# Antibody substitutions against a Novosphingobium excisionase family protein

The target is an excisionase family DNA-binding protein from Novosphingobium: MTYKGPDKIEPAYGDVRTTCARYGWGKTLTYELLRDQKIRAVKCGRKTLIEFASVEEYLTTLPTFGRGQAGS

The starting antibody Fv, numbered sequentially along each chain: VH: EVQLQQSGPELVQPGASVKISCKTSGYNFTSYMMHWVKQSHGKSLEWIGGIQPYIGFTSYKQSFKDKATLTVDKSSSTAYMELNSLTSEDSAVYYCATYGPKYWGQGTLVTVSA VL: DILLTQSPAILSVSPGERVSFSCRASQSIDDDLHWFQQRINGSPRLLIEYASELESGIPSRFSGSGSGTDFTLTINSVESEDIADYYCQQDEDLPYTFGSGTKLEIK

This is the structural model for those sequences.
Amino acid sequence: MTYKGPDKIEPAYGDVRTTCARYGWGKTLTYELLRDQKIRAVKCGRKTLIEFASVEEYLTTLPTFGRGQAGS
Amino acid sequence: EVQLQQSGPELVQPGASVKISCKTSGYNFTSYMMHWVKQSHGKSLEWIGGIQPYIGFTSYKQSFKDKATLTVDKSSSTAYMELNSLTSEDSAVYYCATYGPKYWGQGTLVTVSA
Amino acid sequence: DILLTQSPAILSVSPGERVSFSCRASQSIDDDLHWFQQRINGSPRLLIEYASELESGIPSRFSGSGSGTDFTLTINSVESEDIADYYCQQDEDLPYTFGSGTKLEIK
Repeated sequence: MTYKGPDKIEPAYGDVRTTCARYGWGKTLTYELLRDQKIRAVKCGRKTLIEFASVEEYLTTLPTFGRGQAGS
Repeated sequence: EVQLQQSGPELVQPGASVKISCKTSGYNFTSYMMHWVKQSHGKSLEWIGGIQPYIGFTSYKQSFKDKATLTVDKSSSTAYMELNSLTSEDSAVYYCATYGPKYWGQGTLVTVSA
Repeated sequence: DILLTQSPAILSVSPGERVSFSCRASQSIDDDLHWFQQRINGSPRLLIEYASELESGIPSRFSGSGSGTDFTLTINSVESEDIADYYCQQDEDLPYTFGSGTKLEIK
């Protein structure tokens, strides 16, 4: 197709595995954020579909150095 | 076919900085976190951090937060890692990896000479 | 940080033998454990995703099992091209961590 339109359309939702791969964190944090209502999801049967916009909203509130700076 | 092509080997002096590139093709660059991994001589693999190219969010392992700086250029689908204040302990092979990480670059050898 | 302990450090076997690699996590990581092969001078190559899901293009002689804290990678009949280092990696929580690796040698 030769149409040059707006910027690429990004996915709106994803399951937990896709969310982790997209934003670079794990299932533990994902479920904590859902429990604490920091990010939003819908249920589709047994599947949890995370609203990516809500994840991005949450991420904008964090320091640029990242989630839960790890100690060793 | 997904490809992550890293810049070539670097020989640098202590105290210098180096910027490694990771040019990608064959997948949607902005859809996945780009990770960087250090492999020291011997065997150890160590996660340095990652950057989400769509929103620019960065995450660093604590030990690397003052050592590494991750950036992207969305127009060229290229990720970068800058390492500063290099010492001999920074001599290693550095990888970019994405998609969870399923896809890996070929690695970039950084040698910090005395 | 989640510590991944791989044992043994070196496995030395004859061609055709069955070999198993152990990875133990310092806390439960469900099935968020992945296995990589790294041949000499090569990049890590994903073999097994989520403890037991064999990646496309990986020979069926490779398999993975386990959940929680104890995980196993198995090669049913070792071939000479399997000479490599093998690493486990977890992405349940940040920072992502890797095991120290197990070197496979063929006699």

All structures and binding effects described here are computed, not measured.

## CDR-H2, CDR-L3 and CDR-H3

What happens with heavy I55H, which replaces a CDR-H2 side chain resting against target E56 and L59?

Predicted binding is reduced relative to the starting design, which remains the reference. The pose shifts, and the histidine hydrogen-bonds to target E56 and meets F65 but no longer packs on L59. The polar contact probably does not repay the lost hydrophobic fit.

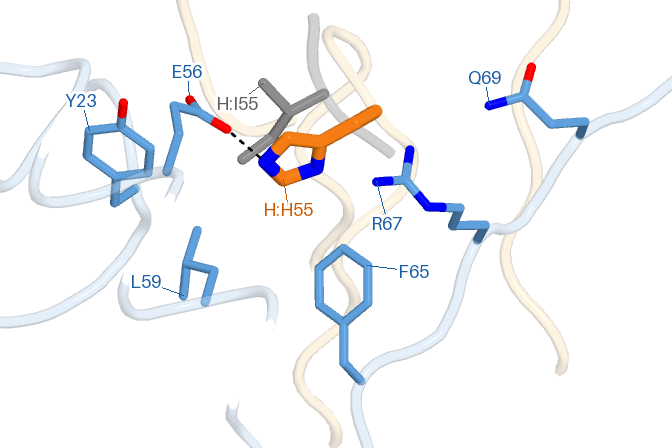
Heavy I55H is shown near target E56, L59 and F65, with the old side chain gray, the new one orange and target residues blue. Here and below, any dashes link polar atoms that lie close in one sampled model; the discussion ignores those that don't recur across predictions.

How does heavy S59G/light D93R fare, given that the CDR-H2 serine has no steady target contact and the CDR-L3 aspartate only grazes target G26?

This candidate has reduced predicted binding and is dropped. The glycine has no steady contact either, while the arginine forms a salt bridge with target E32. In the shifted pose, light Y50 packs on target K27 and light D91 bonds to the G26 backbone, but light D30 and D32 lose their salt bridges to K27, and light D31 loses its bridge to R17. Disrupting that acidic cluster may be the cost, though neither substitution can be blamed alone.

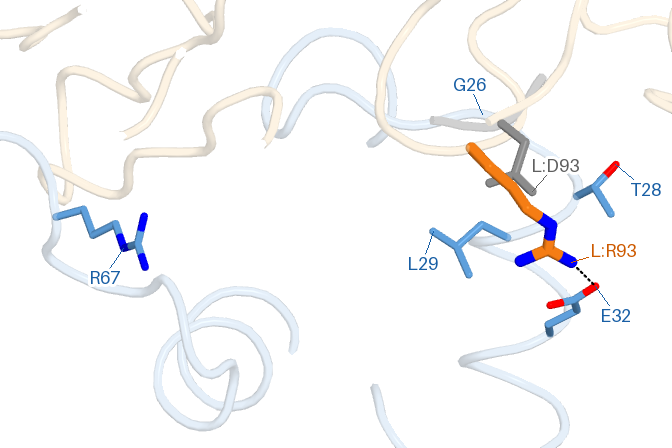
Light D93R is shown with target G26, T28, L29 and E32.

Does it matter when heavy G100I adds a branched side chain in CDR-H3, where the glycine just brushes target A21?

Predicted binding is improved, and this candidate becomes the reference. The isoleucine has no steady target contact, but the pose shifts and neighboring heavy Y99 now packs against target A21. The benefit may be indirect, with a less flexible residue shaping the loop.

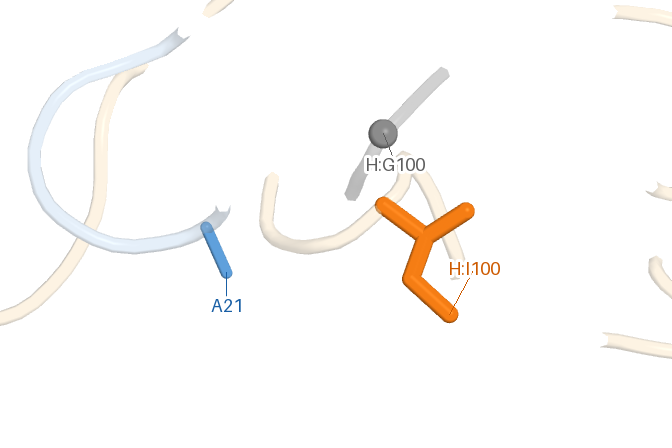
Heavy G100I is shown with target A21.

What comes of heavy F57L, at a CDR-H2 ring that lies against target L59 and F65?

The result is reduced predicted binding, so the phenylalanine stays. Leucine keeps the contact with target L59 but not F65, and heavy I55 meets target Y23 as the pose moves. A broad aromatic ring likely covers this hydrophobic surface better.

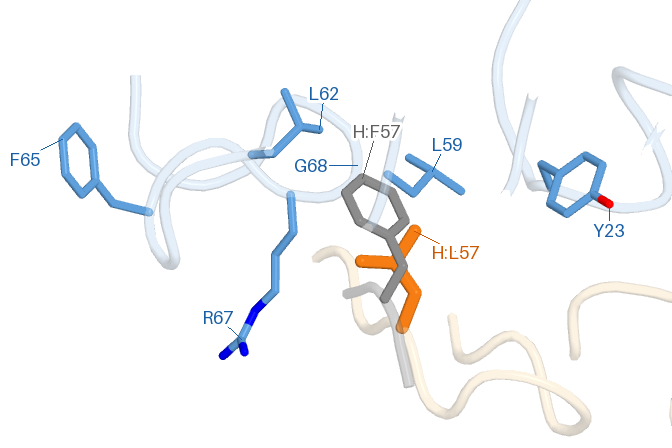
Heavy F57L is shown among target Y23, L59, L62 and F65.

## CDR-H1 and the light-chain contact with target W25

What does heavy S31K/H35F do in CDR-H1, where the serine's backbone hydrogen-bonds to target R22 and the histidine lightly touches target G24?

Predicted binding is sharply reduced, and the pair is discarded. The complex cannot be modelled with confidence, so there are no contacts to explain the result. Lysine might be repelled by target R22, or phenylalanine might fit poorly at the base of the loop, but this candidate cannot separate the two.

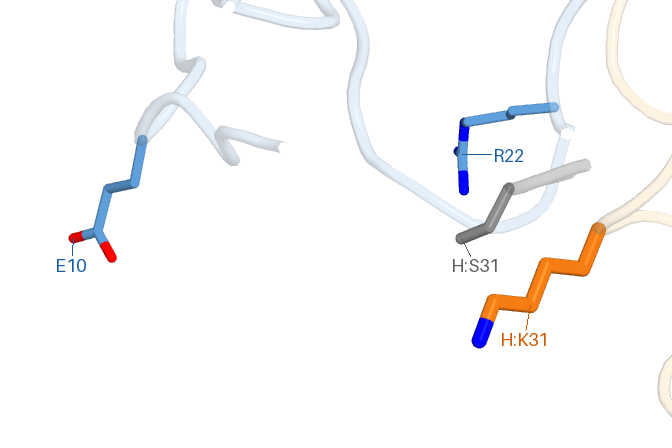
Heavy S31K is shown with target E10 and R22.

How does the design respond to light L94R, which puts a charge where a CDR-L3 leucine packs against target W25?

Predicted binding is essentially unchanged, and the reference stands. The arginine only skims target G24 and W25. Elsewhere, heavy K65 gains a backbone hydrogen bond with target R67 and light E92 packs on target T28, which may offset the looser contact.

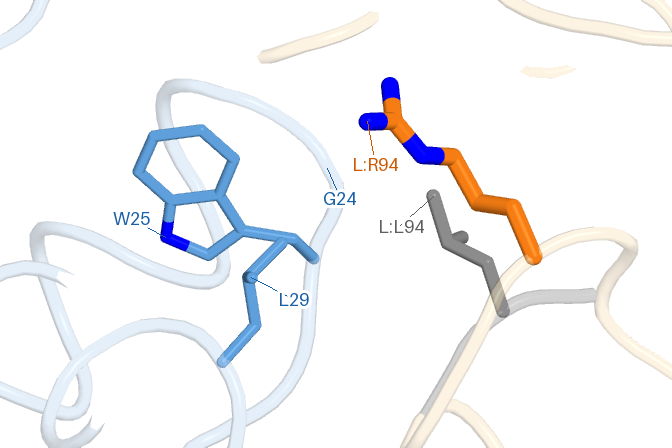
Light L94R is shown with target G24, W25 and L29.

What about heavy S31F, an aromatic replacement for the serine whose backbone bonds to target R22?

With this substitution predicted binding is improved, giving a new reference. The backbone bond survives, and the ring settles against target P11, T18, R22 and F52. Heavy T30 and Y54 lose their contacts with target E10, but covering a surface that serine left unused appears to be worth more. The position clearly has room for bulk, so size alone is unlikely to explain the earlier result with lysine.

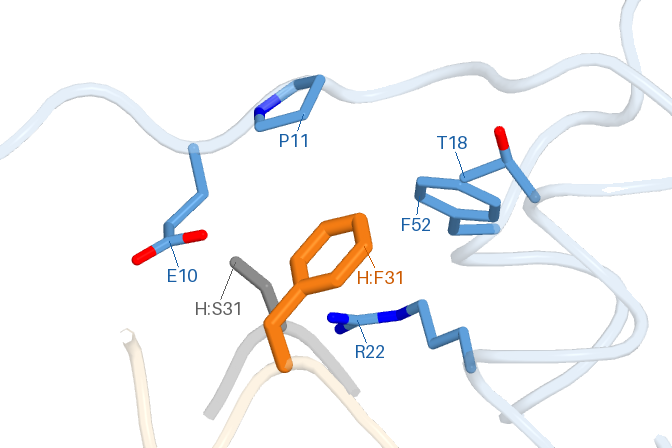
Heavy S31F is shown with target E10, P11, T18, R22 and F52.

## Around target R17, W25 and E56

What is the effect of light E53D, which shortens a CDR-L2 acid that forms a salt bridge with target R17?

Predicted binding is about unchanged, so glutamate is kept. The aspartate scarcely reaches target R17 in this model. Losing the bridge seems to cost little, perhaps because light D31 also pairs with that arginine.

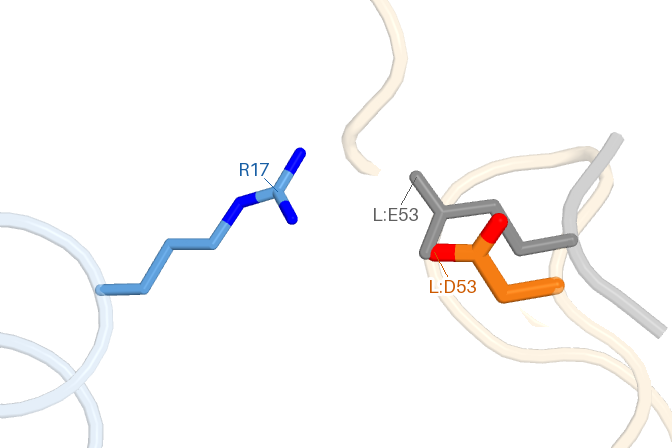
Light E53D is shown with target R17.

How does light D91S/Y96F play out in CDR-L3? The aspartate grazes target W25 and G26, while the tyrosine packs on W25 and hydrogen-bonds to its backbone.

The pair gives improved predicted binding and is carried into the reference. Serine sits lightly against target W25, G26 and K27, and phenylalanine keeps the W25 packing without the hydrogen bond. Heavy F57 now also meets target W25, and heavy Y60 meets G68. Removing a charge and a hydroxyl may suit the tryptophan's surroundings, but the credit cannot be divided between the substitutions.

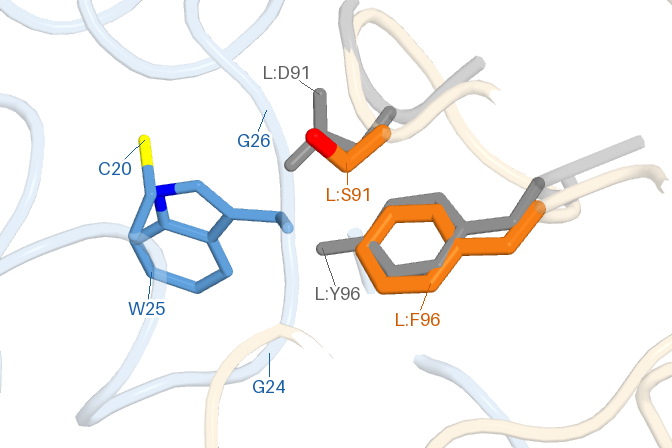
Light D91S/Y96F is shown with target C20, G24, W25 and G26.

What follows from heavy Y54F, which takes the hydroxyl off a CDR-H2 ring lying against target E56?

It leaves predicted binding practically unchanged and is not adopted. Phenylalanine packs on target E56 as tyrosine did, suggesting that the hydroxyl adds little. Heavy T58 gains a hydrogen bond to the target R67 backbone, while heavy Y60 leaves G68.

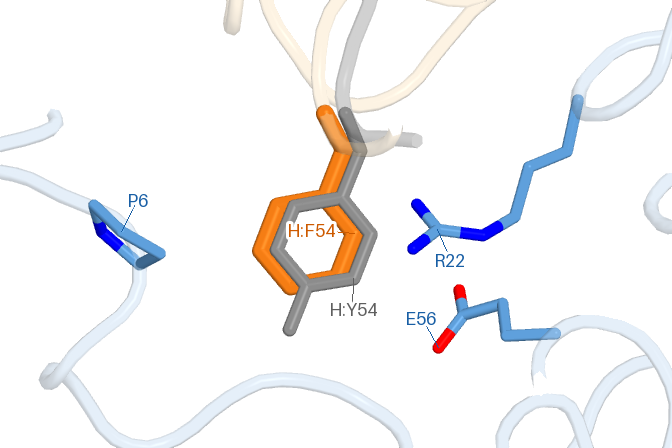
Heavy Y54F is shown with target P6, R22 and E56.

How does light L94R behave in the current reference, where the leucine still rests on target W25?

Again predicted binding is nearly unchanged, and leucine stays. This time the arginine does pack on target W25, plausibly through its long hydrocarbon stem. The pose shifts and light F96 reaches target G24, while heavy F57 loses W25, heavy Y60 loses G68 and light E92 loses its backbone bond to K27. The rearrangement brings no apparent net advantage.

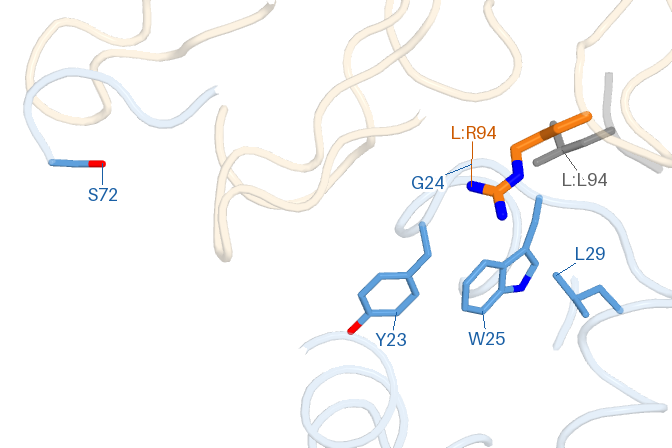
Light L94R is shown with target Y23, G24, W25 and L29.

What happens when heavy Y54F/light E53D alters both the ring against target E56 and the acid paired with target R17?

Together they leave predicted binding roughly unchanged, and neither is kept. Both the packing and the salt bridge persist, as might be expected of such conservative substitutions. In a shifted pose, heavy I55 gains target F65 and heavy Y60 loses G68.

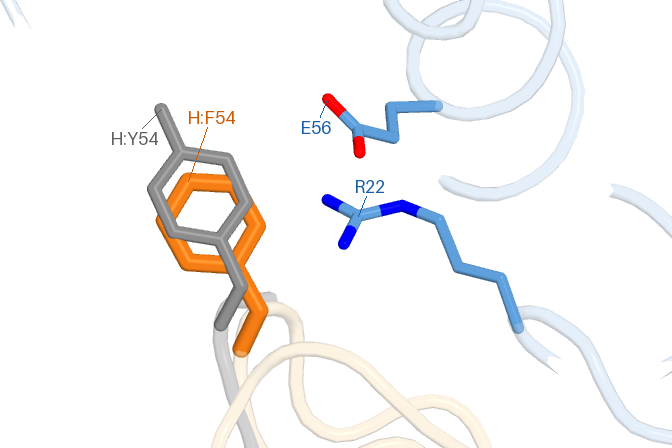
Heavy Y54F is shown with target R22 and E56.

And light E53D alone on this reference, where the glutamate still bridges to target R17?

Predicted binding is effectively unchanged, so the reference holds. Aspartate keeps the salt bridge here, and light E92 adds a backbone hydrogen bond to target T28. The outcome is similar whether or not aspartate makes the bridge, which suggests that this pairing is not decisive.

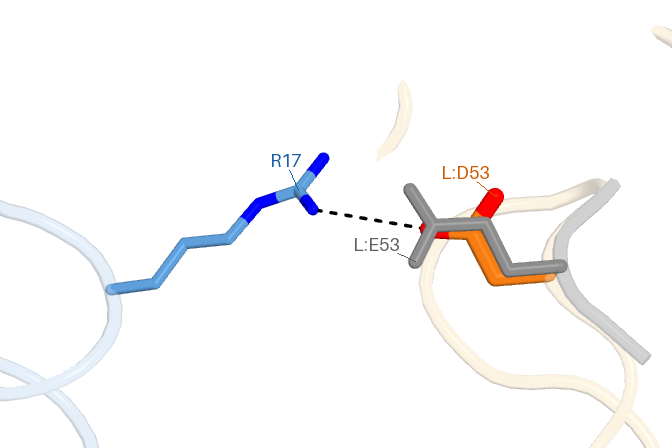
Light E53D is shown with target R17.

## The light-chain loops and heavy position 54

What does light D30W do in place of a CDR-L1 salt bridge to target K27?

On balance predicted binding is unchanged, and aspartate is retained. Tryptophan packs against target K27 and Y31, while light E92 loses its backbone bonds to K27 and T28, and light D93 comes off T28. The new packing may roughly compensate for what is given up.

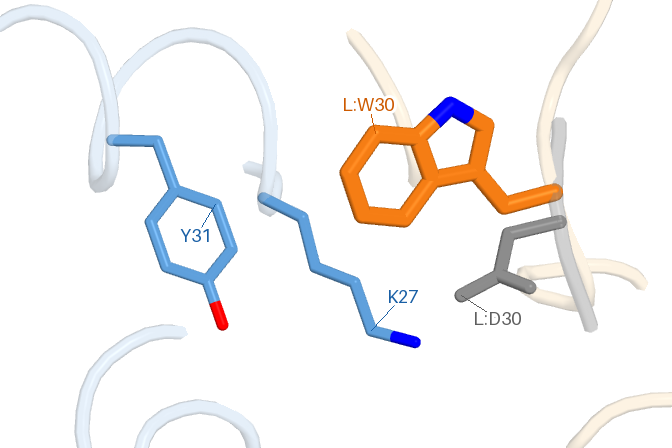
Light D30W is shown with target K27 and Y31.

How does heavy Y54F/light L94R compare, with the tyrosine starting against target E56 and the leucine against target W25?

The combination has largely unchanged predicted binding and is set aside. Phenylalanine holds target E56, while arginine only brushes G24, W25 and L29. The pose shifts, with the same surrounding gains and losses as for light L94R alone on this reference. These individually neutral substitutions show no sign of helping each other.

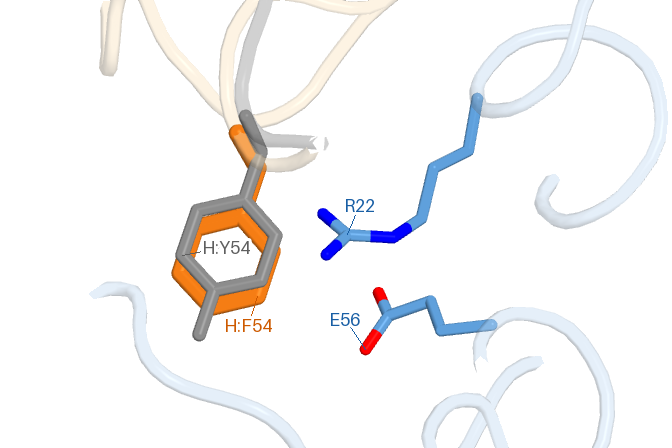
Heavy Y54F is shown beside target R22 and E56.

What about light E92D, at a CDR-L3 glutamate that makes backbone bonds with target K27 and T28 and also hydrogen-bonds to T28 through its side chain?

Predicted binding stays about unchanged, and glutamate remains. Aspartate keeps hydrogen bonding to target T28 but not the backbone pairing. Light D93 also loses T28, and heavy F57 loses target W25. The contacts do not explain why these losses cost so little.

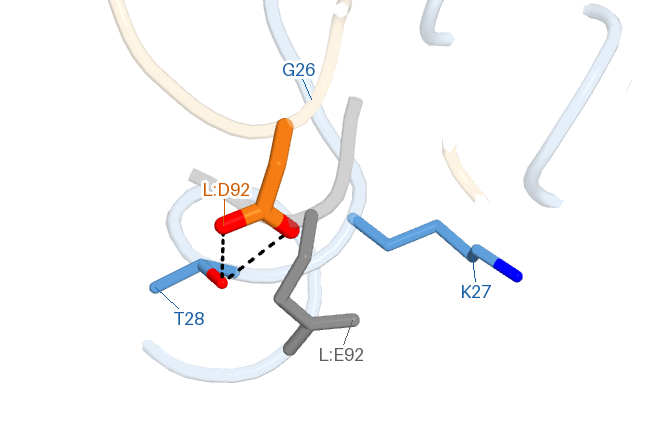
Light E92D is shown with target G26, K27 and T28.

What results from light Y50F, where the CDR-L2 tyrosine lies against target R17?

Here predicted binding is virtually unchanged, and the reference is kept. Phenylalanine packs on the arginine too, although heavy Y60 loses target G68. The ring probably supplies this contact with little help from the hydroxyl.

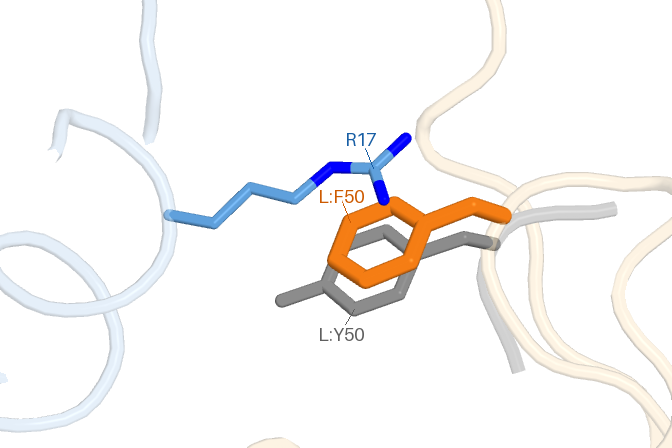
Light Y50F is shown with target R17.

## The interface as a whole

Which design comes out ahead?

The best carries heavy S31F/G100I and light D91S/Y96F. Its predicted binding is greatly improved over the start, and its interface is modelled with confidence.

Its sequence is: VH: EVQLQQSGPELVQPGASVKISCKTSGYNFTFYMMHWVKQSHGKSLEWIGGIQPYIGFTSYKQSFKDKATLTVDKSSSTAYMELNSLTSEDSAVYYCATYIPKYWGQGTLVTVSA VL: DILLTQSPAILSVSPGERVSFSCRASQSIDDDLHWFQQRINGSPRLLIEYASELESGIPSRFSGSGSGTDFTLTINSVESEDIADYYCQQSEDLPFTFGSGTKLEIK

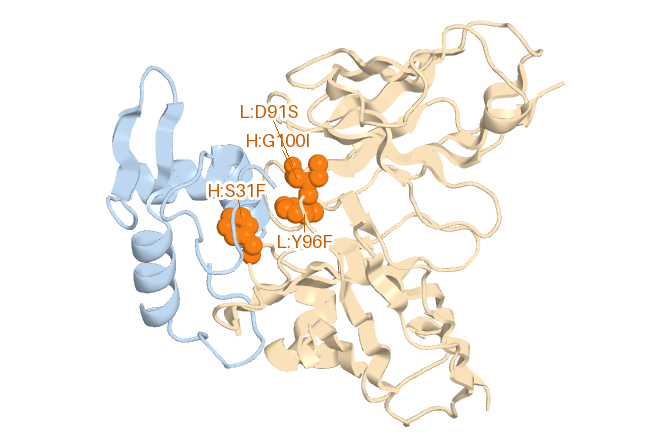
The final complex is shown with the target pale blue, the binder pale orange and the side chains that differ from the start as orange spheres.

What does this target want from a binder?

The predictions favor hydrophobic coverage around a core of backbone hydrogen bonds. Heavy M33 pairs with the backbone of target A21 and R22, and heavy Q52 bonds to the R22 backbone, though neither was varied. Beside them, an aromatic ring at heavy 31 covers target P11, T18, R22 and F52. Isoleucine is preferred to glycine at heavy 100, apparently for indirect reasons.

Heavy 55 favors isoleucine against target E56 and L59, and heavy 57 favors phenylalanine against L59 and W25. Around that tryptophan, serine at light 91 and phenylalanine at light 96 are favored as a pair.

Target R17 and K27 are met by acids at light 30, 31, 32 and 53. Individual bridges at light 30 or 53 can be spared, but the candidate that broke several together has reduced predicted binding. Heavy 54 and light 50 accept either tyrosine or phenylalanine, light 53 and 92 take either acid, and light 94 tolerates arginine.

The predictions argue against histidine at heavy 55, leucine at heavy 57, heavy S59G/light D93R and, most strongly, heavy S31K/H35F. They give little reason to add a hydrogen bond or salt bridge at the expense of existing packing or the acidic cluster.